The target is the double-stranded RNA-binding (DRBM) domain of ribonuclease 3 from Dehalococcoides mccartyi. The site spans strands, loops and helical surfaces bearing lysines.

Target sequence: DYKSRLQELIQAQLQLTPRYRITNFSGPEHNRLFIAEVYAEDRVFAEGSGRSKKEAETNAAKVALQQFEN

Starting nanobody (VHH), the first running best: QVQLQESGGGLVQAGGSLRLSCAASGSISGIDDVDWDRQAPGKQRELVATISSENYPLYADSVKGRFTISRDNAKNTVYLQMNSLKPEDTAVYYCNADKEDESFDFDDYWGQGTQVTVSS

Folding the sequences together gives this model.
Amino acid sequence: DYKSRLQELIQAQLQLTPRYRITNFSGPEHNRLFIAEVYAEDRVFAEGSGRSKKEAETNAAKVALQQFEN
Amino acid sequence: QVQLQESGGGLVQAGGSLRLSCAASGSISGIDDVDWDRQAPGKQRELVATISSENYPLYADSVKGRFTISRDNAKNTVYLQMNSLKPEDTAVYYCNADKEDESFDFDDYWGQGTQVTVSS
């Protein structure tokens, strides 16, 4: 949901499509921490963390949305 | 549907090298991430390395500088080059592919695993 909302907003305002990448991970399977960035071209919009890659990306999108919806 | 097959495992002495392959039955050009995980007897499975569709690799601290993940979309294959192997690297190694659909859900594809045994 956050990823879809962010995509609509960034495409409308910047004519770009956001992309995601995992920049770090650590810990054992049940206690892993992933860090994700959301970016387009050379601009990083935000980062987020989570216990899965999907959660980290969703949280990065959430943080980015807060920057654009203000 | 994508099916994954790992190969290249075996018995090697400490300090040696192995190259694992993860061959896909379908195109991997549309797959976002390909991972190598490992699981030693009595331990939890751990992520070892991941590579994105744009060839951006990331490694667990325990293997940085020794392992290299690479991706050849033309051959539908992902590799794990393992150098300076240690007995602690002994495990079954699995490849896993993640594909995000348009609703941002992931489809996970797993191989059956290949055994790596590093003797001291």
């Amino acid at each position: 949901d956050y990823k879809s909302r962010l995509q609509e907003l960034i495409q409308a305002q910047l004519q770009l499509t956001p992309r995601y990448r995992i920049t770090n991970f650590s810990g054992p399977e049940h206690n892993r921490l992933f860090i994700a960035e959301v970016y387009a071209e050379d601009r990083v919009f935000a980062e987020g963390s989570g216990r899965s890659k999907k959660e980290a990306e969703t949280n990065a999108a959430k943080v980015a949305l807060q920057q654009f919806e203000n | 549907q994508v099916q994954l097959q790992e190969s290249g495992g075996g018995l090697v002495q400490a300090g040696g090298s192995l190259r694992l392959s993860c061959a896909a039955s379908g195109s991997i050009s549309g797959i976002d991430d390909v991972d190598w995980d490992r699981q030693a007897p009595g331990k939890q499975r751990e992520l070892v390395a991941t590579i994105s569709s744009e060839n951006y690799p990331l490694y667990a601290d325990s293997v940085k500088g020794r392992f290299t993940i690479s991706r050849d979309n033309a051959k539908n294959t992902v590799y794990l080059q393992m150098n300076s192997l240690k007995p602690e690297d002994t495990a079954v190694y699995y490849c896993n592919a993640d594909k995000e659909d348009e609703s941002f859900d992931f489809d996970d594809y797993w191989g059956q695993g290949t055994q790596v045994t590093v003797s001291s």

Numbering is sequential along each chain, and residues are the binder's unless marked as the target's. At the start, Asp33 and Asp35 form salt bridges with target Lys53, while Glu54, Glu100 and Asp105 pair with target Arg19, Lys3 and Lys54, respectively. Leu47, Leu58 and Ala60 lie against target Phe25. All structures and outcomes here are computed predictions, untested by experiment.

## Mutant 1

With p.Asp35Tyr, p.Tyr59Arg, p.Asp98Trp and p.Asp105Lys, predicted affinity falls. No reliable pose emerges, but removing acids facing target Lys53 and Lys54 while adding positive charge probably suits this basic surface poorly.

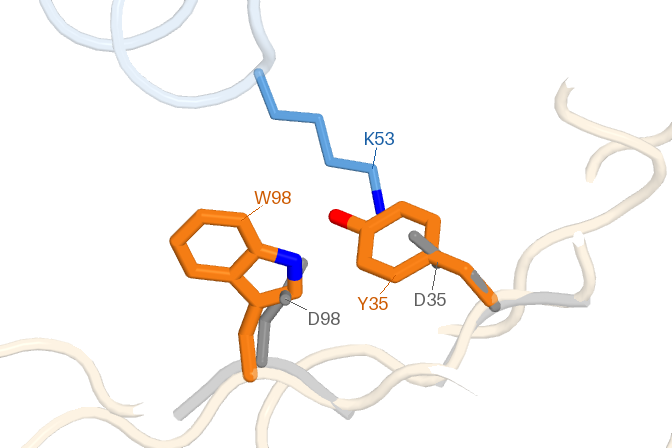
p.Asp98Trp and p.Asp35Tyr near target Lys53, overlaid on the earlier pose, with old side chains gray, new ones orange and target residues blue. Only one of the repeated predictions is pictured each time, with dashes for its possible hydrogen bonds; the text counts only contacts that most of the models share.

## Mutant 2

Combining p.Asp33Leu, p.Tyr59Ser, p.Asp98Tyr and p.Phe104Trp makes predicted affinity fall sharply. The pose is uncertain, though leucine cannot keep Asp33's salt bridge to target Lys53, which may contribute.

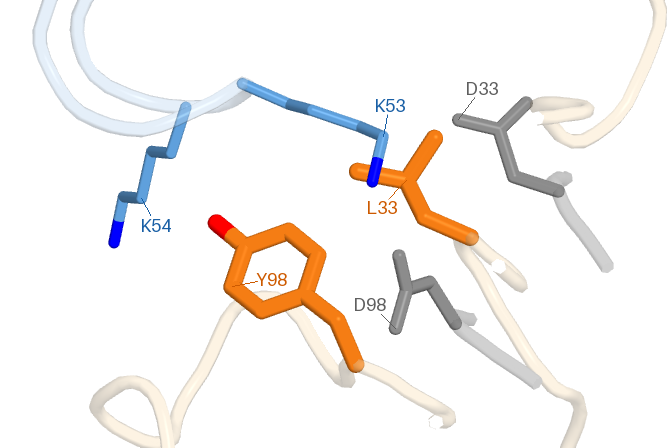
p.Asp33Leu and p.Asp98Tyr with target Lys53 and Lys54.

## Mutant 3

CDR2 takes p.Ser53Phe, p.Glu54Lys, p.Tyr56Arg and p.Leu58Phe, and predicted affinity falls steeply. The mutant cannot be placed confidently. Positive side chains replace neighbours of target Arg19 and Arg21, so repulsion is plausible.

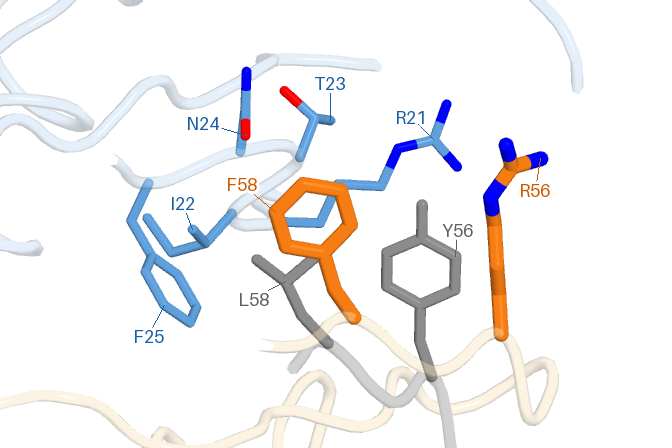
p.Leu58Phe and p.Tyr56Arg with target Arg21 through Phe25.

## Mutant 4

After p.Asp32Tyr, p.Tyr56Phe and p.Leu58Val, predicted affinity rises, making this the running best. Where Tyr56 only grazes the strand, Phe56 rests on target Arg21 and Thr23. The smaller Val58 gives up target Ile22 but still covers target Thr23 through Phe25. Tyr32 has no steady partner, while Gly30, Ser53 and Glu100 gain polar contacts with target Arg19. A closer fit along the strand may explain the gain, though no substitution is tested alone.

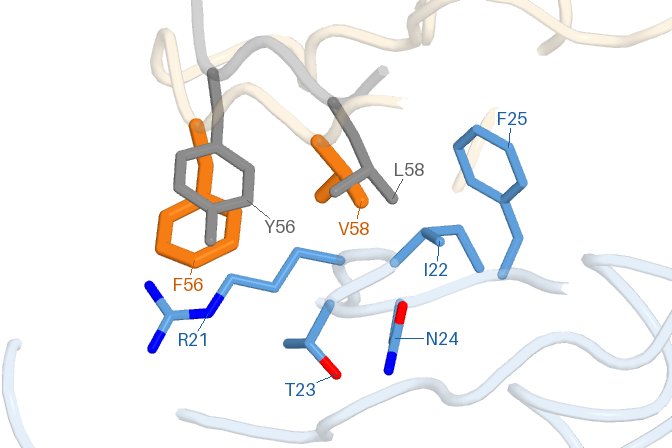
p.Leu58Val and p.Tyr56Phe with target Arg21 through Phe25.

## Mutant 5

With p.Asp35Tyr, p.Glu100Tyr and p.Ser103Asp, predicted affinity falls. Tyr35 and Tyr100 lie against target Lys53 and Tyr20, apparently a poor exchange for salt bridges to target Lys53 and Arg19. Asp103 finds no steady partner.

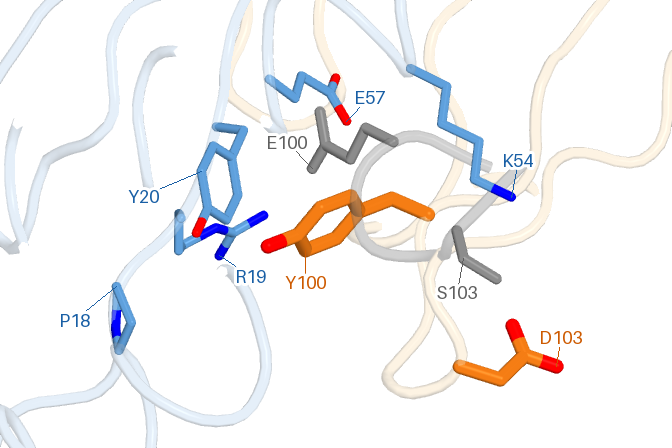
p.Glu100Tyr and p.Ser103Asp with target Arg19, Tyr20 and Lys54.

## Mutant 6

The substitutions are p.Val58Ser, p.Glu100Lys and p.Asp101Ser; predicted affinity falls. Small, polar Ser58 keeps only target Phe25 of valine's partners. Lys100 pairs with target Glu57 instead of target Arg19, and Asp98 loses its bridge to target Lys53. The new charge pair seems insufficient compensation.

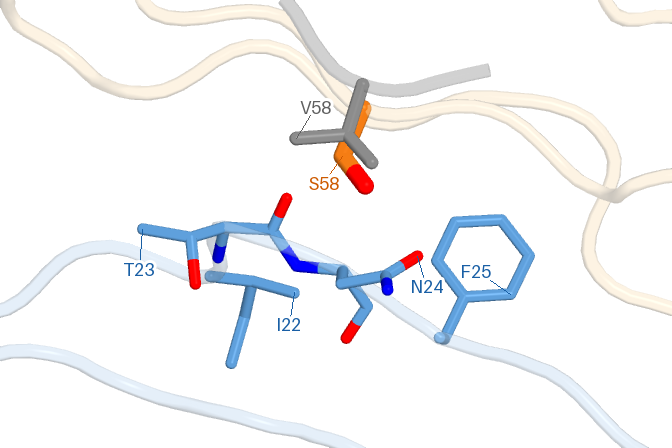
p.Val58Ser with target Ile22 through Phe25.

## Mutant 7

Under p.Asp33Ala and p.Phe104Gly, predicted affinity falls. Ala33 removes a like charge near target Glu57 and touches target Lys53. However, hydrogen bonds to target Arg19 and Tyr39 disappear elsewhere, perhaps outweighing that relief.

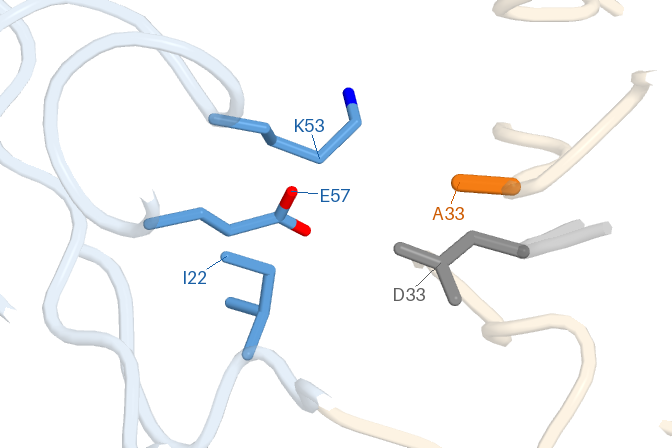
p.Asp33Ala with target Ile22, Lys53 and Glu57.

## Mutant 8

Introducing p.Asp98Trp and p.Glu100Asn makes predicted affinity fall. Trp98 leans on target Lys53 without the former salt bridge, and Asn100 trades a bridge to target Arg19 for a hydrogen bond to the backbone of target Tyr20. Neutral contacts appear worth less here than charge pairs.

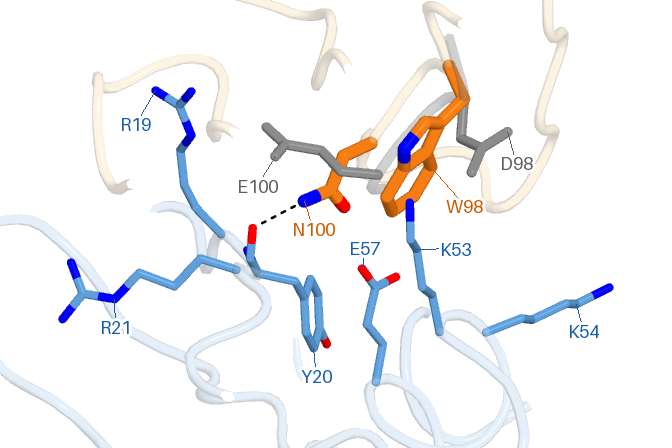
p.Glu100Asn and p.Asp98Trp with target Arg19, Tyr20 and Lys53.

## Mutant 9

With p.Tyr59Met, p.Asp98Glu, p.Asp101Asn and p.Phe104Gly, predicted affinity rises, and all four enter the running best. Glu98 keeps the bridge to target Lys53 and also packs against it, plausibly through its extra methylene. The other new residues make little or no contact. Glu100 switches from target Arg19 to target Lys3, and Ile31 settles against that arginine, so the cause may be shared.

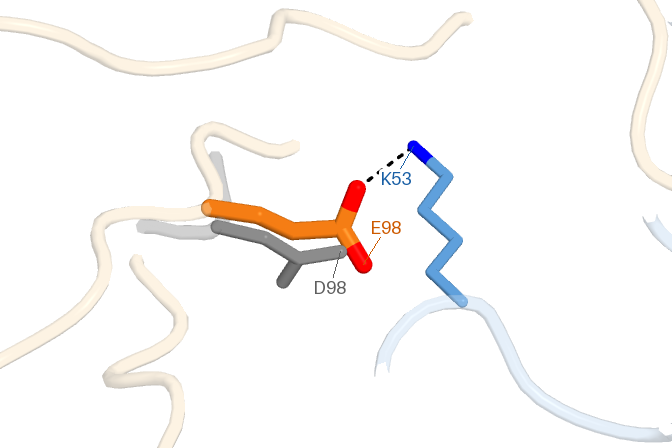
p.Asp98Glu with target Lys53.

## Mutant 10

The pair p.Ile31Asp and p.Asp108Asn makes predicted affinity rise, giving a new running best. Asp31 replaces nonpolar contact with target Arg19 by a salt bridge. This is the likelier cause, since position 108 has no steady contact before or after, but the effects are not separated.

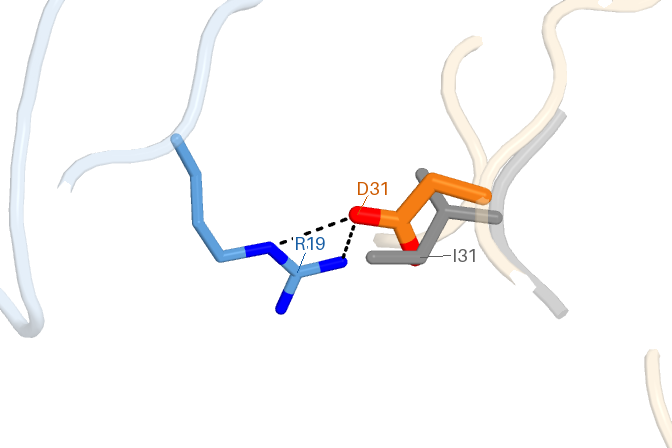
p.Ile31Asp with target Arg19.

## Mutant 11

After p.Asp31Glu, p.Asp35Leu, p.Ser53Asp and p.Phe106Trp, predicted affinity falls. Asp53 bridges to target Arg19 while Glu31 lets go. Trp106 spreads over target Lys53, Lys54 and Glu57, but positions 35 and 105 lose their bridges to those lysines, probably costing more than the larger ring adds.

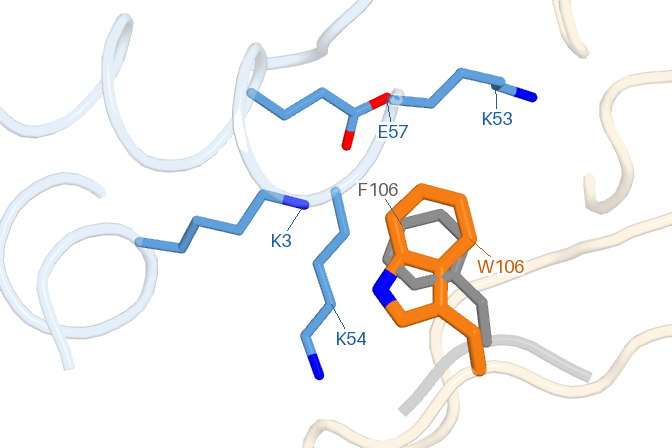
p.Phe106Trp with target Lys3, Lys53, Lys54 and Glu57.

## Mutant 12

This mutant carries p.Glu54Asp, p.Phe56Asn, p.Val58Leu and p.Glu102Asp, and predicted affinity falls sharply. Asp54 seems too short to hold target Arg19 and Tyr39, and Asp31 and Ser53 also release the arginine. Asn56 loses the ring's packing against target Arg21 and Thr23, although Leu58 regains target Ile22.

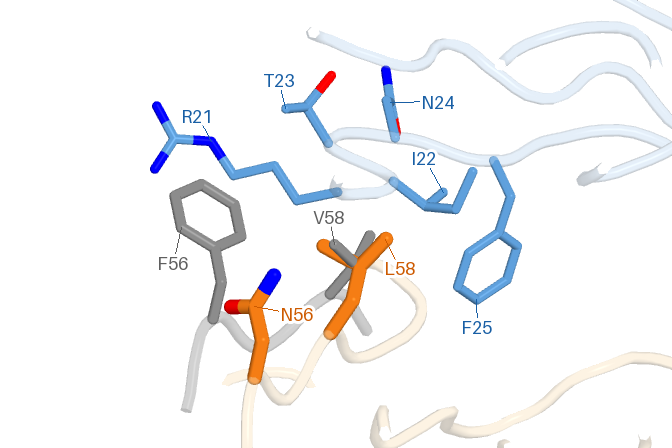
p.Val58Leu and p.Phe56Asn with target Arg21 through Phe25.

## Mutant 13

With p.Asp31Leu and p.Ser52Gln, predicted affinity falls steeply. Unlike serine, Gln52 hydrogen-bonds to target Glu57 and the backbone of target Ile22. But Leu31 cannot bridge to target Arg19, and Ser53 and Glu54 lose hydrogen bonds to target Arg19 and Tyr39, losses that probably dominate.

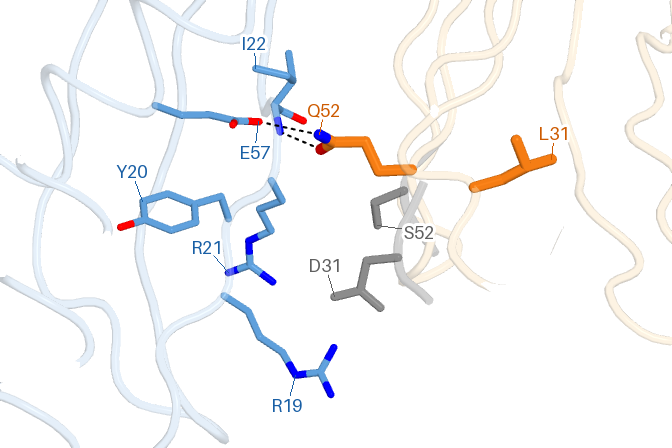
p.Ser52Gln and p.Asp31Leu with target Arg19, Ile22 and Glu57.

## Mutant 14

Together, p.Asp31Ile, p.Met59Tyr, p.Asp105Gly and p.Phe106Val make predicted affinity fall. Target Lys54 loses both its acid partner and its aromatic cover, and target Arg19 loses the bridge from Asp31. Either loss could matter. Position 59 still only brushes target Phe25.

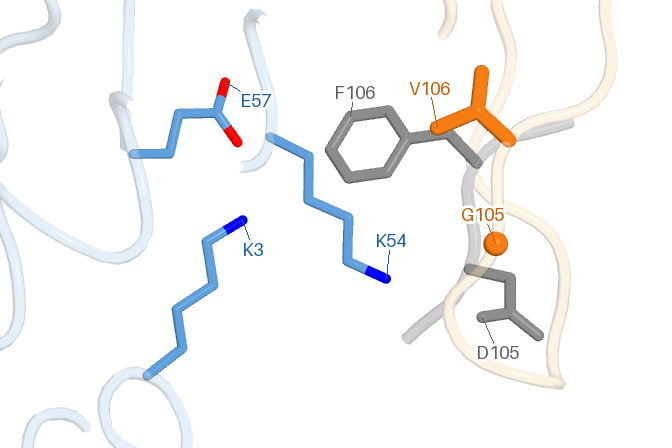
p.Phe106Val and p.Asp105Gly with target Lys3, Lys54 and Glu57.

## Mutant 15

For p.Ser52Gln with p.Pro57Ala, predicted affinity falls. Gln52 reaches the backbone of target Ile22, while position 57 remains without steady contact. Asp31, though retained, loses target Arg19, suggesting that glutamine disturbs neighbouring contacts.

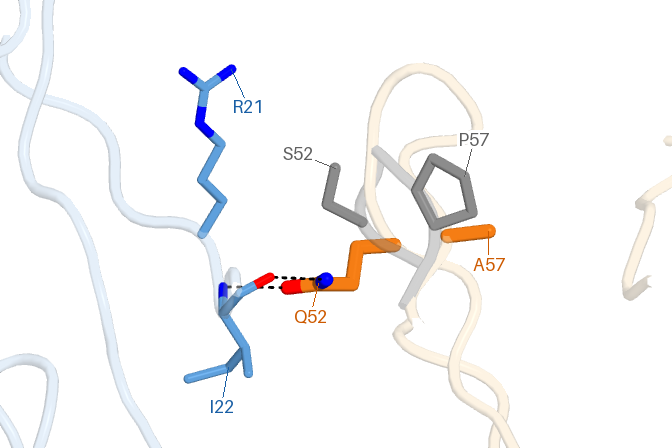
p.Ser52Gln and p.Pro57Ala with target Arg21 and Ile22.

## Mutant 16

When p.Gly30Ser accompanies p.Ser52Gln, predicted affinity falls sharply. Ser30 has no steady partner, and Gln52 lies against target Arg21 and Ile22. The likely cost is that Asp31 and Ser53 release target Arg19, and Glu54 loses its hydrogen bond to target Tyr39.

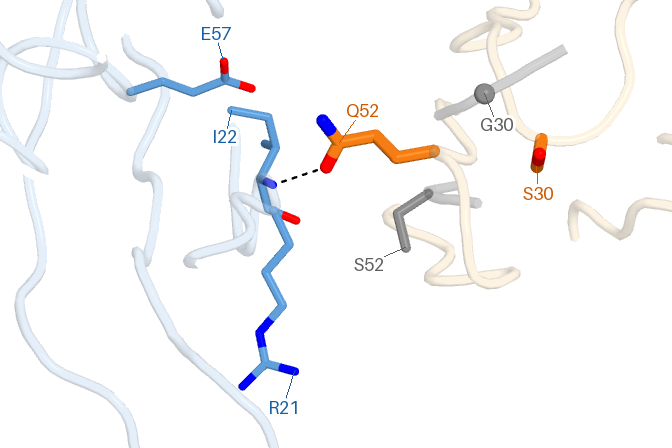
p.Ser52Gln and p.Gly30Ser with target Arg21, Ile22 and Glu57.

## Mutant 17

Pairing p.Ser29Asn with p.Ser52Gln brings a large fall in predicted affinity. Gln52 bonds to the backbone of target Tyr20, Asn29 makes no lasting contact, and Ser53 loses target Arg19. These changes hardly explain the size of the fall.

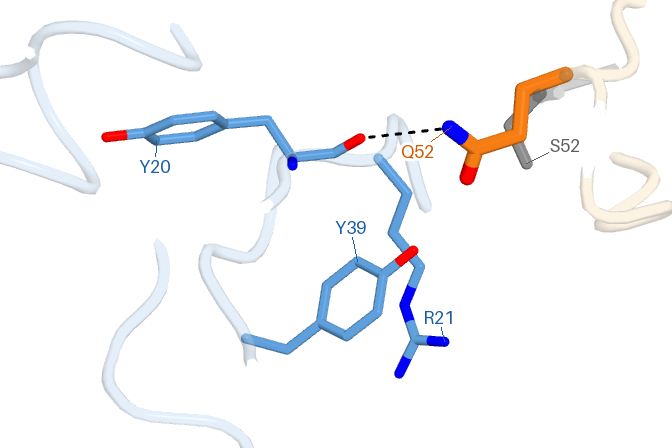
p.Ser52Gln with target Tyr20, Arg21 and Tyr39.

## Mutant 18

With p.Val34Leu, p.Ser52Gln and p.Phe106Val, predicted affinity falls. Gln52 bonds to target Ile22 and Glu57, but polar contacts to target Arg19 and Tyr39 again break. Val106 loses the packing against target Lys54, and Glu100's new bridge to that lysine apparently cannot compensate.

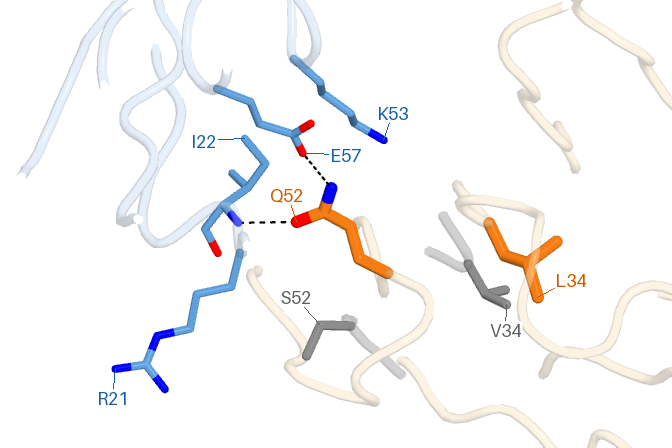
p.Ser52Gln and p.Val34Leu with target Arg21, Ile22, Lys53 and Glu57.

## Mutant 19

After p.Gly30Ser, p.Asp33Ala and p.Ser52Gln, predicted affinity falls steeply. Ala33 forfeits a salt bridge to target Lys53, and Ser53 and Glu54 lose their hold on target Arg19. Gln52 merely grazes target Tyr20, seemingly offering little in return.

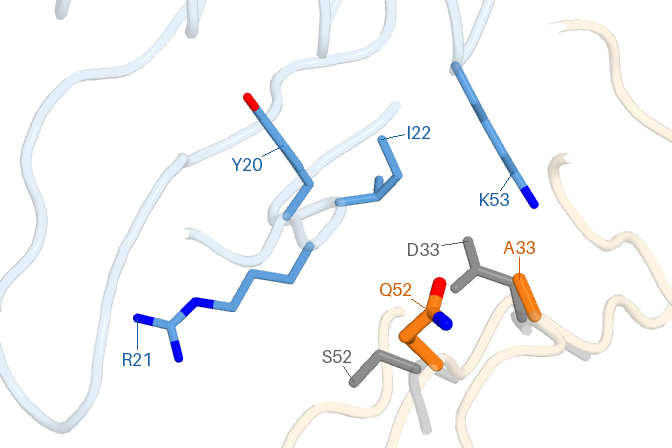
p.Asp33Ala and p.Ser52Gln with target Tyr20 through Ile22 and Lys53.

## The overall best design

Mutant 10, which also carries the substitutions of mutants 4 and 9, is best overall. Its predicted affinity is far above the starting design's, and its interface is modelled with moderate confidence.

Final sequence: QVQLQESGGGLVQAGGSLRLSCAASGSISGDYDVDWDRQAPGKQRELVATISSENFPVMADSVKGRFTISRDNAKNTVYLQMNSLKPEDTAVYYCNAEKENESGDFDNYWGQGTQVTVSS

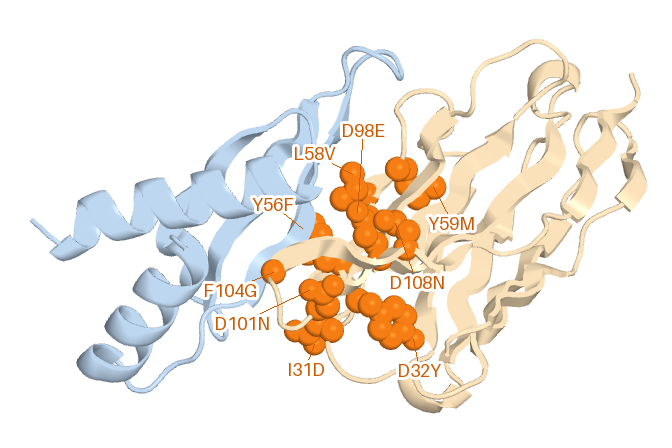
The final complex, with the target pale blue, the binder pale orange and side chains that differ from the start as orange spheres.

## What this target wants

The predictions favor acids matched to the target's basic residues: Asp31 and Glu54 at target Arg19, supported by Ser53; Asp33, Asp35 and Glu98 at target Lys53; Glu100 at target Lys3; and Asp105 at target Lys54. Reach appears to matter, with aspartate preferred at 31 and glutamate at 54 and 98, although these preferences come from combined substitutions.

They also favor nonpolar cover: Phe56 and Val58 along the target strand from Arg21 to Phe25, Leu47 and Ala60 at target Phe25, and Phe106 against target Lys54.

They disfavor replacing interface acids with aromatic, aliphatic or positive side chains. Serine is preferred at 52, where every mutant carrying glutamine loses contacts to target Arg19 and falls in predicted affinity, even when it gains hydrogen bonds of its own.